An arginine juts from a helix of a LuxR family regulatory protein from Burkholderia oklahomensis, offering a positive charge among leucines, valines and polar neighbors. That surface is our target, and the binder is a nanobody. The structures here are models, so every effect on binding is a prediction, not a measurement.

Target sequence: MQALSSAAAPEPAVTLSPRERQVLNRVVRGRTSARIAEWLHLSVETVETYRLRLMRKLGVGDITGLMRLASKEGMPDTGNG

Starting nanobody: QVQLQESGGGLVQPGGSLRLSCAASGLTIGLSLMSWYRQAPGKERELVATTTAGGTRTQYADSVKGRFTISRDNAKNTVSLQMNSLKPEDTAVYYCNLDILLGDPDIHYWGQGTQVTVSS

Here is the predicted structure of the unmutated complex.
Amino acid sequence: MQALSSAAAPEPAVTLSPRERQVLNRVVRGRTSARIAEWLHLSVETVETYRLRLMRKLGVGDITGLMRLASKEGMPDTGNG
Amino acid sequence: QVQLQESGGGLVQPGGSLRLSCAASGLTIGLSLMSWYRQAPGKERELVATTTAGGTRTQYADSVKGRFTISRDNAKNTVSLQMNSLKPEDTAVYYCNLDILLGDPDIHYWGQGTQVTVSS
């Protein structure tokens, strides 16, 4: 299988930005917005905005649903970076 | 190993219909975005349709809106593309794409492709 970067074809509008992916991966591992904000050098308010935006993009209505889907798929280790 | 297998391609007359299917193995689809792309000879690969984990958000290329429908069945670990009112311009190899989202950096998987030919 071969990876396809976003530069080779238009990305779907519903895909996540790199920041949204970083937030998603910490949220599903139970990190608080405050810890995520510290890790990414952002305000807590900004992290909360990313959380809402990514859930809207994914079409997932609440955190419980997000966590359930993540658990079914499995979560690779992203480290605490 | 995560693998994607497309099926359902073939030769069809203009105005006809086909249903493509993509089965994922090696991973239970959950949050992953699932998309169909196509590539005609001499052209770049283009996005055709995408659906999100919840299935409530979809996106289609303008050239296929109203004719193609993407759907996913998480219980069967599949995504499908119903293609109606096919035109010669739809002739291409169609590829299934899975964007894992839970990885960092981005991880995408591609199938081998299935040929769709619309010709009289």

Numbering runs sequentially along each chain, with no antibody scheme. At the start, the nanobody's CDR1 loop lies against target Leu66, Leu69, Ala70 and Glu73, CDR2 meets target Val14 and Leu58, and CDR3 reaches that arginine, Arg21. Every substitution is in the nanobody, and each mutant is built on and compared with the current lead.

## Mutant 1: Thr52

T52N is predicted to boost binding. In CDR2, Thr52 touches target Val14 and Leu58 and hydrogen bonds to the Leu58 backbone. Asn52 stays against Leu58 but bonds to the target's Lys57 backbone instead, perhaps because its amide reaches farther. The nanobody shifts, trading contacts with target Ala9 and Pro12 for others at Ala13, Lys57 and Gly59. This becomes the current lead.

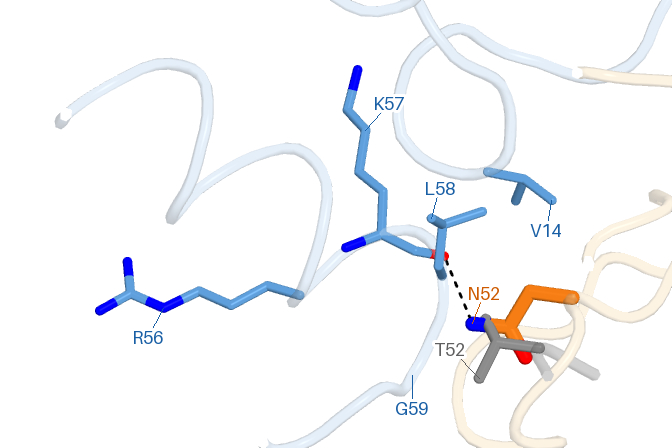
T52N near target Val14, Lys57 and Leu58, with the old side chain gray, the new one orange and target residues blue. Dashes in these pictures mark polar contacts in a single prediction; the text follows the consensus of the predictions, so the two can differ.

## Mutant 2: Ser32

With S32E, predicted affinity falls sharply. CDR1's Ser32 hydrogen bonds to target Glu73 through both side chain and backbone. Glutamate loses those bonds and brings one negative charge close to another, so repulsion is a likely cause.

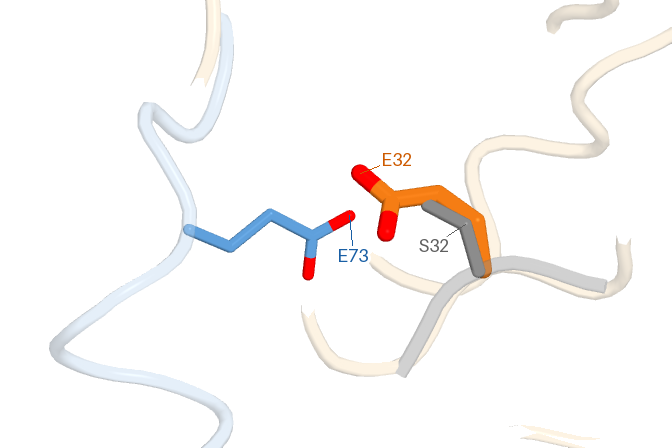
S32E beside target Glu73.

## Mutant 3: Leu33, Gly103 and Asp104

The calculation strongly disfavors L33Y/G103T/D104L. Leu33 rests on target Pro10 and Thr15, whereas tyrosine reaches the backbones of Val14 and Lys57 with hydrogen bonds. In CDR3, Thr103 meets target Pro76, and Leu104 lies along target Arg21, Gln22 and Asn25. Despite these gains, the binder's Thr56 and Arg57 lose their contacts. A displaced CDR2 or a leucine on a polar patch could each be costly.

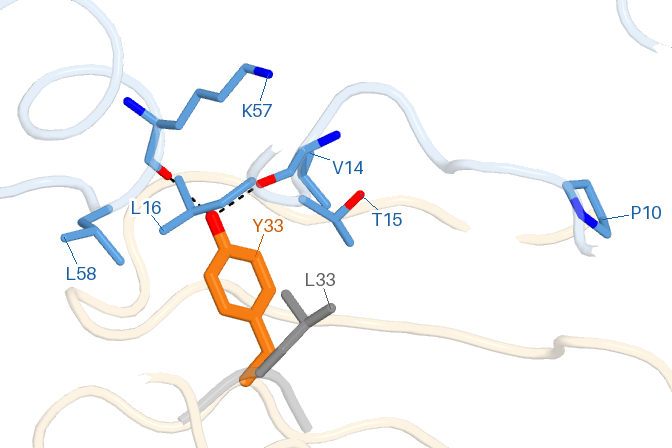
L33Y among target Val14, Thr15, Lys57 and Leu58.

## Mutant 4: Leu31, Ser35 and Leu102

L31I/S35A/L102V is predicted to be very harmful, and the model cannot place it reliably. In the lead, Ser35 only grazes the target, but Leu31 and Leu102 cover a hydrophobic patch of target Leu24, Val28, Leu66, Leu69 and Ala70. Isoleucine and valine branch closer to the backbone and may fit it poorly, though no single substitution can be blamed.

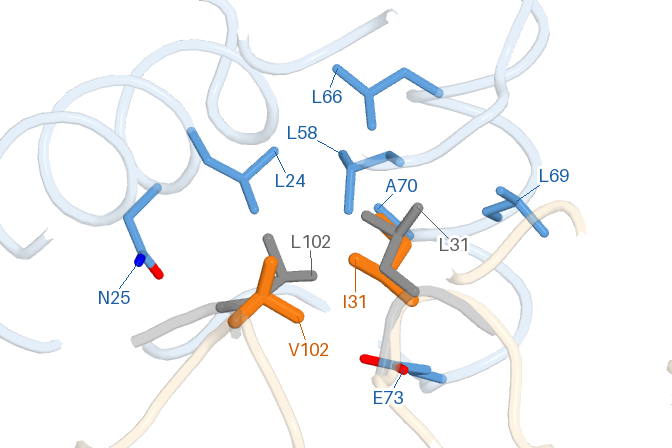
L31I and L102V near target Leu24, Leu66, Leu69 and Ala70.

## Mutant 5: Gly30, Ile100 and Leu101

Predicted affinity is much lower for G30R/I100L/L101I, again without a dependable pose. All three original residues touch the target only lightly, so their contacts do not explain the drop. Altered loop shapes are one possibility.

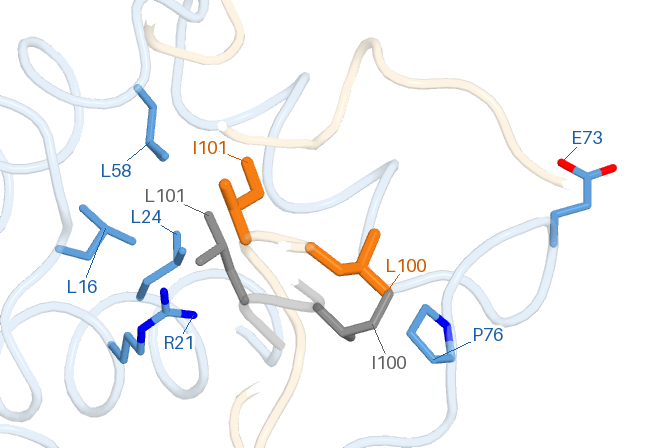
L101I and I100L near target Leu16, Arg21, Leu24 and Glu73.

## Mutant 6: Thr58 and Asp99

T58V/D99P is predicted to diminish binding greatly, and no convincing complex emerges. The binder's Thr58 merely brushes target Val14, but Asp99 forms a salt bridge with target Arg21. Proline removes that charge and constrains the base of CDR3, making it the likelier culprit.

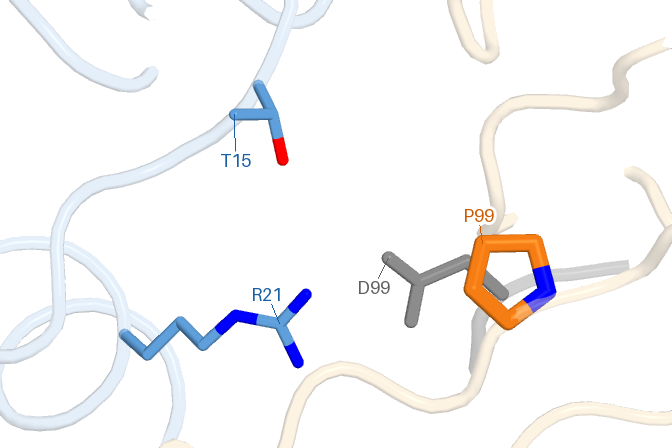
D99P near target Thr15 and Arg21, with the mutant laid onto the earlier pose.

## Mutant 7: Leu33, Arg57 and Gly103

For L33I/R57S/G103S, predicted affinity drops steeply. As the pose shifts, Ile33 keeps target Thr15 and exchanges Pro10 for Val14, while Ser103 makes only faint contact. The binder's Arg57 had bonded to the target's Ala13 backbone and leaned on Lys57. Serine does neither, which may contribute to the loss.

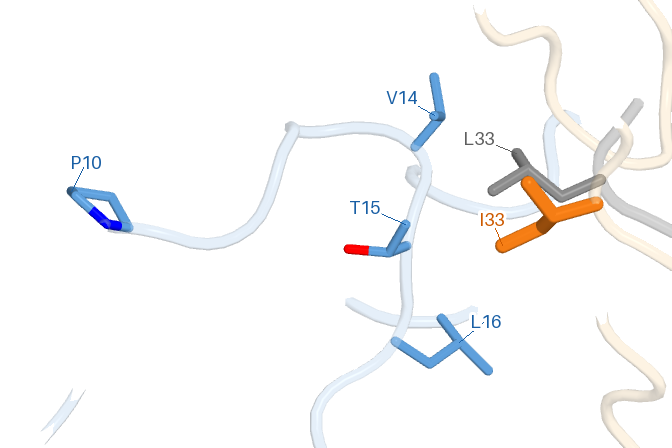
L33I near target Pro10, Val14 and Thr15.

## Mutant 8: Leu27, Leu33 and Asp99

L27F/L33W/D99M is heavily disfavored by the calculation. The aromatic rings find partners in a shifted pose, Phe27 at target Glu73 and Gly74, and Trp33 at target Val14 and Thr15. Met99 touches target Thr15 but cannot replace the salt bridge to Arg21. That lost charge pair is a plausible cost, as is the extra bulk in CDR1.

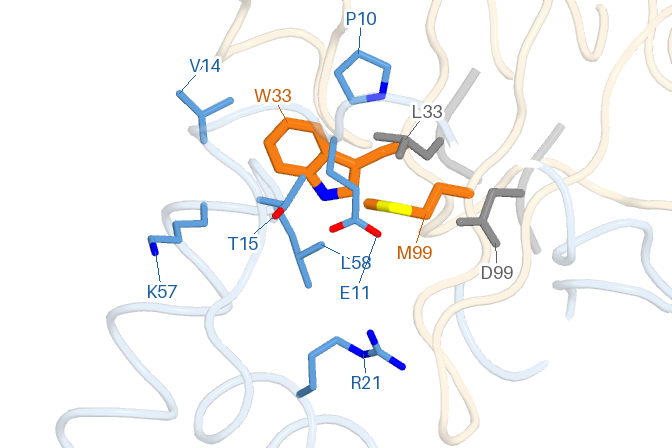
L33W and D99M near target Val14, Thr15 and Arg21.

## Mutant 9: Leu33 and Ala53

Predicted affinity rises with L33I/A53P. Ile33 again settles against target Val14 and Thr15. Proline turns Ala53's glancing contact with target Leu58 into a firmer one and may also stiffen CDR2. The pose shifts, and CDR1 gives up several contacts with target Lys72 and Glu73, including Ser32's backbone bond. Both substitutions enter the current lead, so Ile33 was evidently not prohibitive in mutant 7.

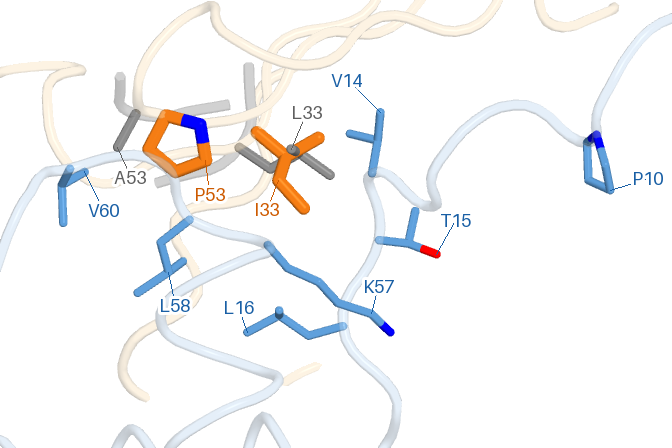
L33I and A53P near target Val14, Thr15 and Leu58.

## Mutant 10: Leu101 and Gly103

L101F/G103D is predicted to be severely harmful, leaving no trustworthy pose. In the current lead, Leu101 nestles against target Leu16, and the backbones of both Leu101 and Gly103 hydrogen bond to target Asn25. Either a bulky ring or the loss of glycine's flexibility could upset this arrangement.

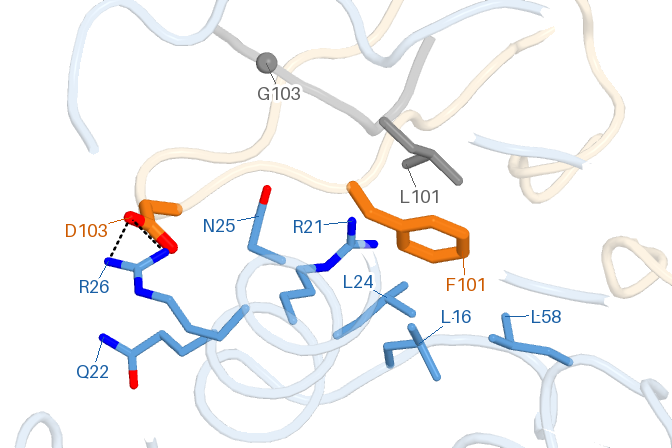
L101F and G103D near target Leu16, Leu24 and Asn25.

## Mutant 11: Thr28 and Pro105

The calculation disfavors T28S/P105S. Position 28 only skims the target either way, while Ser105 loosens proline's contact with target Arg21. The shifted nanobody gains a salt bridge from Asp104 to target Arg26 but loses one from Lys65 to target Glu11, along with CDR2 contacts at target Pro12 and Val14. The losses seem to outweigh the gains.

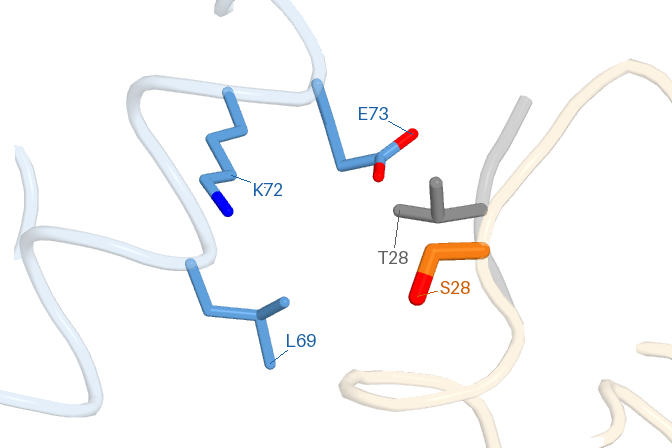
T28S near target Leu69, Lys72 and Glu73.

## Mutant 12: Asn52, Pro53 and Leu102

Predicted affinity plunges with N52D/P53N/L102F, and the model finds no reliable placement. Aspartate cannot donate Asn52's hydrogen bond to the target's Lys57 backbone, and asparagine is a polar replacement for the proline against target Leu58. Phenylalanine may also crowd Leu102's spot by target Leu24, Val28 and Ala70. Any of these could be responsible.

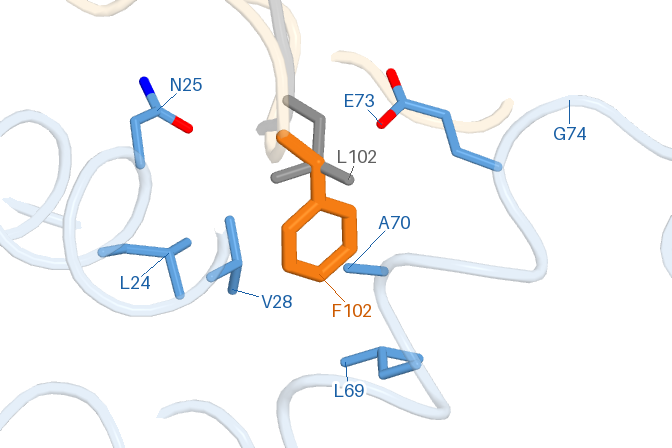
L102F among target Leu24, Val28 and Ala70.

## Mutant 13: Leu101

On its own, L101F is predicted to diminish binding drastically, with no credible pose. It is therefore enough to account for mutant 10. Leucine's place beside target Leu16 may not take a rigid ring without disturbing the loop and its bond to target Asn25.

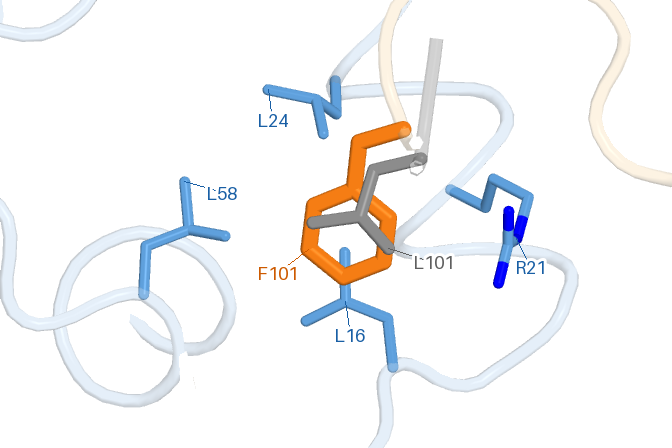
L101F near target Leu16, Arg21, Leu24 and Leu58, with the mutant laid onto the earlier pose.

## Mutant 14: Ile100, Gly103 and Pro105

I100F/G103D/P105S is predicted to be helpful. Ile100 had only grazed target Glu73, and Pro105 had rested against target Arg21. Now the backbones of Phe100 and Ser105 both hydrogen bond to Arg21, while Asp103 keeps the backbone bond to target Asn25. Nearby, Asp104 gains a salt bridge to target Arg26, and Leu102 reaches target Glu73. A better seated CDR3 may be the reason, and all three substitutions join the current lead with shared credit.

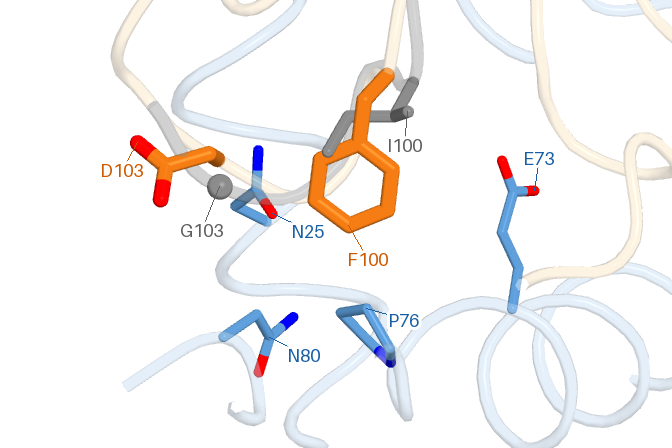
I100F and G103D near target Asn25, Glu73 and Pro76.

## Mutant 15: Thr28, Asp99 and Leu101

Predicted affinity is far lower with T28S/D99L/L101F. Ser28 meets target Glu73, and Phe101 spreads across target Leu16, Leu24 and Leu58, but the backbone bond to Asn25 disappears. Leu99 gives up the salt bridge with target Arg21 for a contact with Pro12. In this shifted pose, added hydrophobic contact seems a poor trade for the polar links.

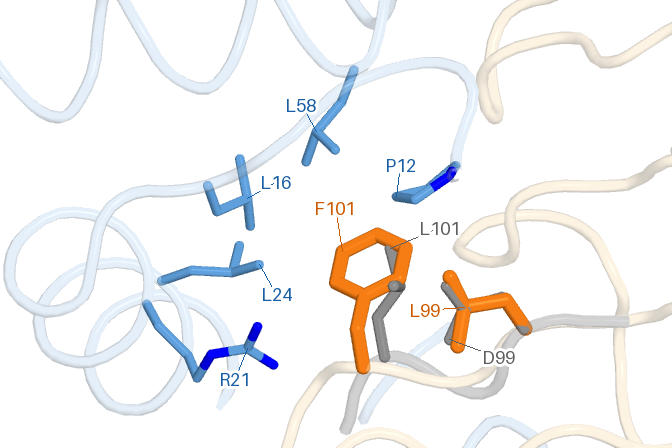
L101F and D99L near target Pro12, Leu16 and Arg21, with the old binder laid onto the new pose.

## Mutant 16: Arg57, Leu101 and Asp106

R57P/L101F/D106N is disfavored by the calculation. Pro57 loses the arginine's contact with target Pro12, and Asn106 loses the aspartate's salt bridge to target Arg21. Phe101 widens its contacts and here keeps the bond to target Asn25. The pose shifts, however, taking Ile33 and Thr50 off target Val14 and Leu102 off target Ala70, which may be the price of accommodating the ring.

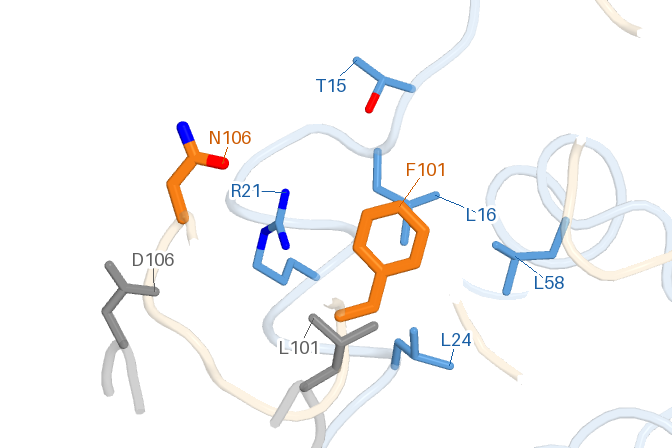
L101F and D106N near target Leu16, Arg21, Leu24 and Leu58.

## Mutant 17: Leu101 and Asp106

L101F/D106N is predicted to be highly harmful. Asn106 trades the salt bridge for a hydrogen bond to target Arg21. Phe101 reaches target Leu24 and Leu58 but drops its bond to Asn25, while Phe100 loses its bond to target Arg21 and Leu102 leaves target Ala70 and Glu73. R57P apparently softened the damage in mutant 16, for reasons the contacts leave unclear.

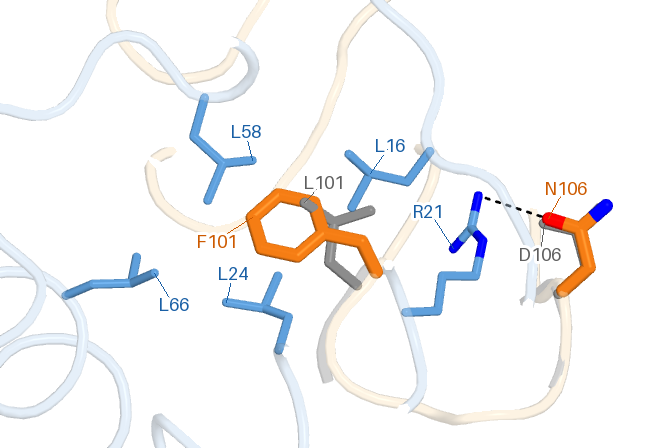
L101F and D106N near target Leu16, Arg21, Leu58 and Leu66.

## Mutant 18: Asp99 and Leu101

With D99L/L101F, predicted affinity falls a long way. Leu99 forfeits the salt bridge to target Arg21, and Phe101 adds contacts with target Arg21 and Leu58 but loses the Asn25 bond. The pose shifts, shedding contacts with target Val14 and Thr15. This echoes mutant 15, so T28S is not needed for that drop.

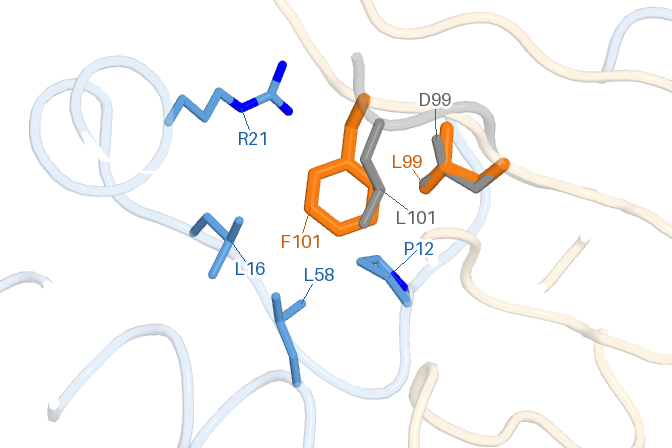
L101F and D99L near target Pro12, Leu16, Arg21 and Leu58, with the old binder laid onto the new pose.

## Mutant 19: Asp106

D106N is predicted to be harmless, leaving affinity about the same, and the current lead stays. A hydrogen bond to target Arg21 replaces the salt bridge and appears sufficient, perhaps because Asp99 still supplies a negative charge. This points to L101F as the main problem in mutant 17.

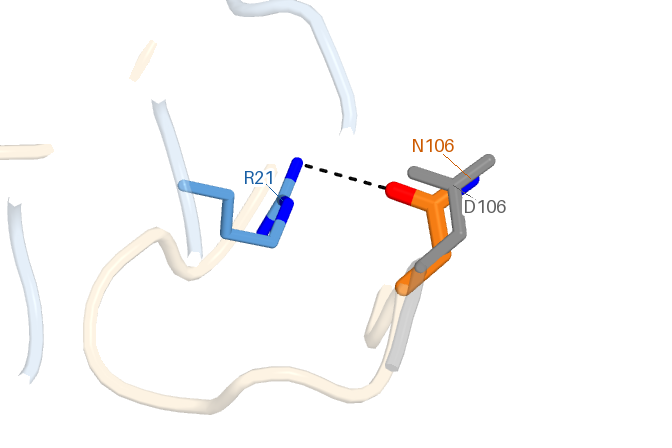
D106N beside target Arg21.

## What this target wants

The best design is mutant 14, which carries L33I/T52N/A53P/I100F/G103D/P105S. Its modeled interface is confident, and its predicted binding is much stronger than that of the starting nanobody.

Final sequence: QVQLQESGGGLVQPGGSLRLSCAASGLTIGLSIMSWYRQAPGKERELVATTNPGGTRTQYADSVKGRFTISRDNAKNTVSLQMNSLKPEDTAVYYCNLDFLLDDSDIHYWGQGTQVTVSS

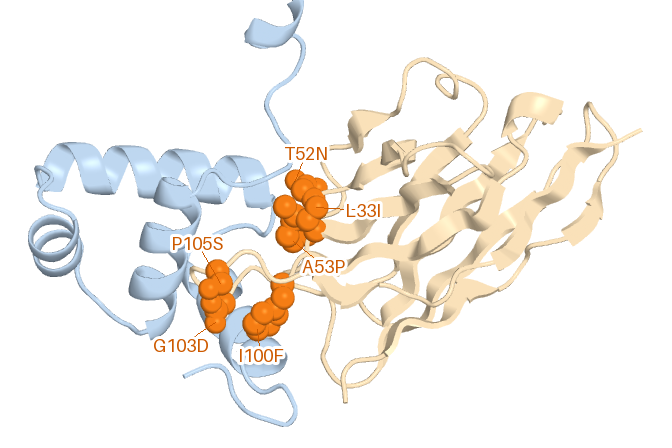
The final complex, with the target pale blue, the binder pale orange and side chains that differ from the start as orange spheres.

The predictions favor a CDR3 that surrounds target Arg21 with polar partners: an acid at 99, backbone bonds from Phe100 and Ser105, and either aspartate or asparagine at 106. The backbones of Leu101 and Asp103 hold target Asn25, and Asp104 pairs with target Arg26. Every mutant lacking Asp99 fares much worse, although each carries other changes too.

For the hydrophobic surface, they favor leucines at 31, 101 and 102, covering target Leu16, Leu24, Val28 and the stretch from Leu66 to Ala70. They also favor Ile33 against target Val14 and Thr15, Asn52 bonding to the target's Lys57 backbone, and Pro53 against target Leu58, with Ile33 and Pro53 supported only as a pair.

The clearest things to avoid are glutamate at 32, next to target Glu73, and phenylalanine at 101. Aromatics at 33 appear only in disfavored combinations. At this site, a larger side chain can touch more of the target and still lower predicted affinity.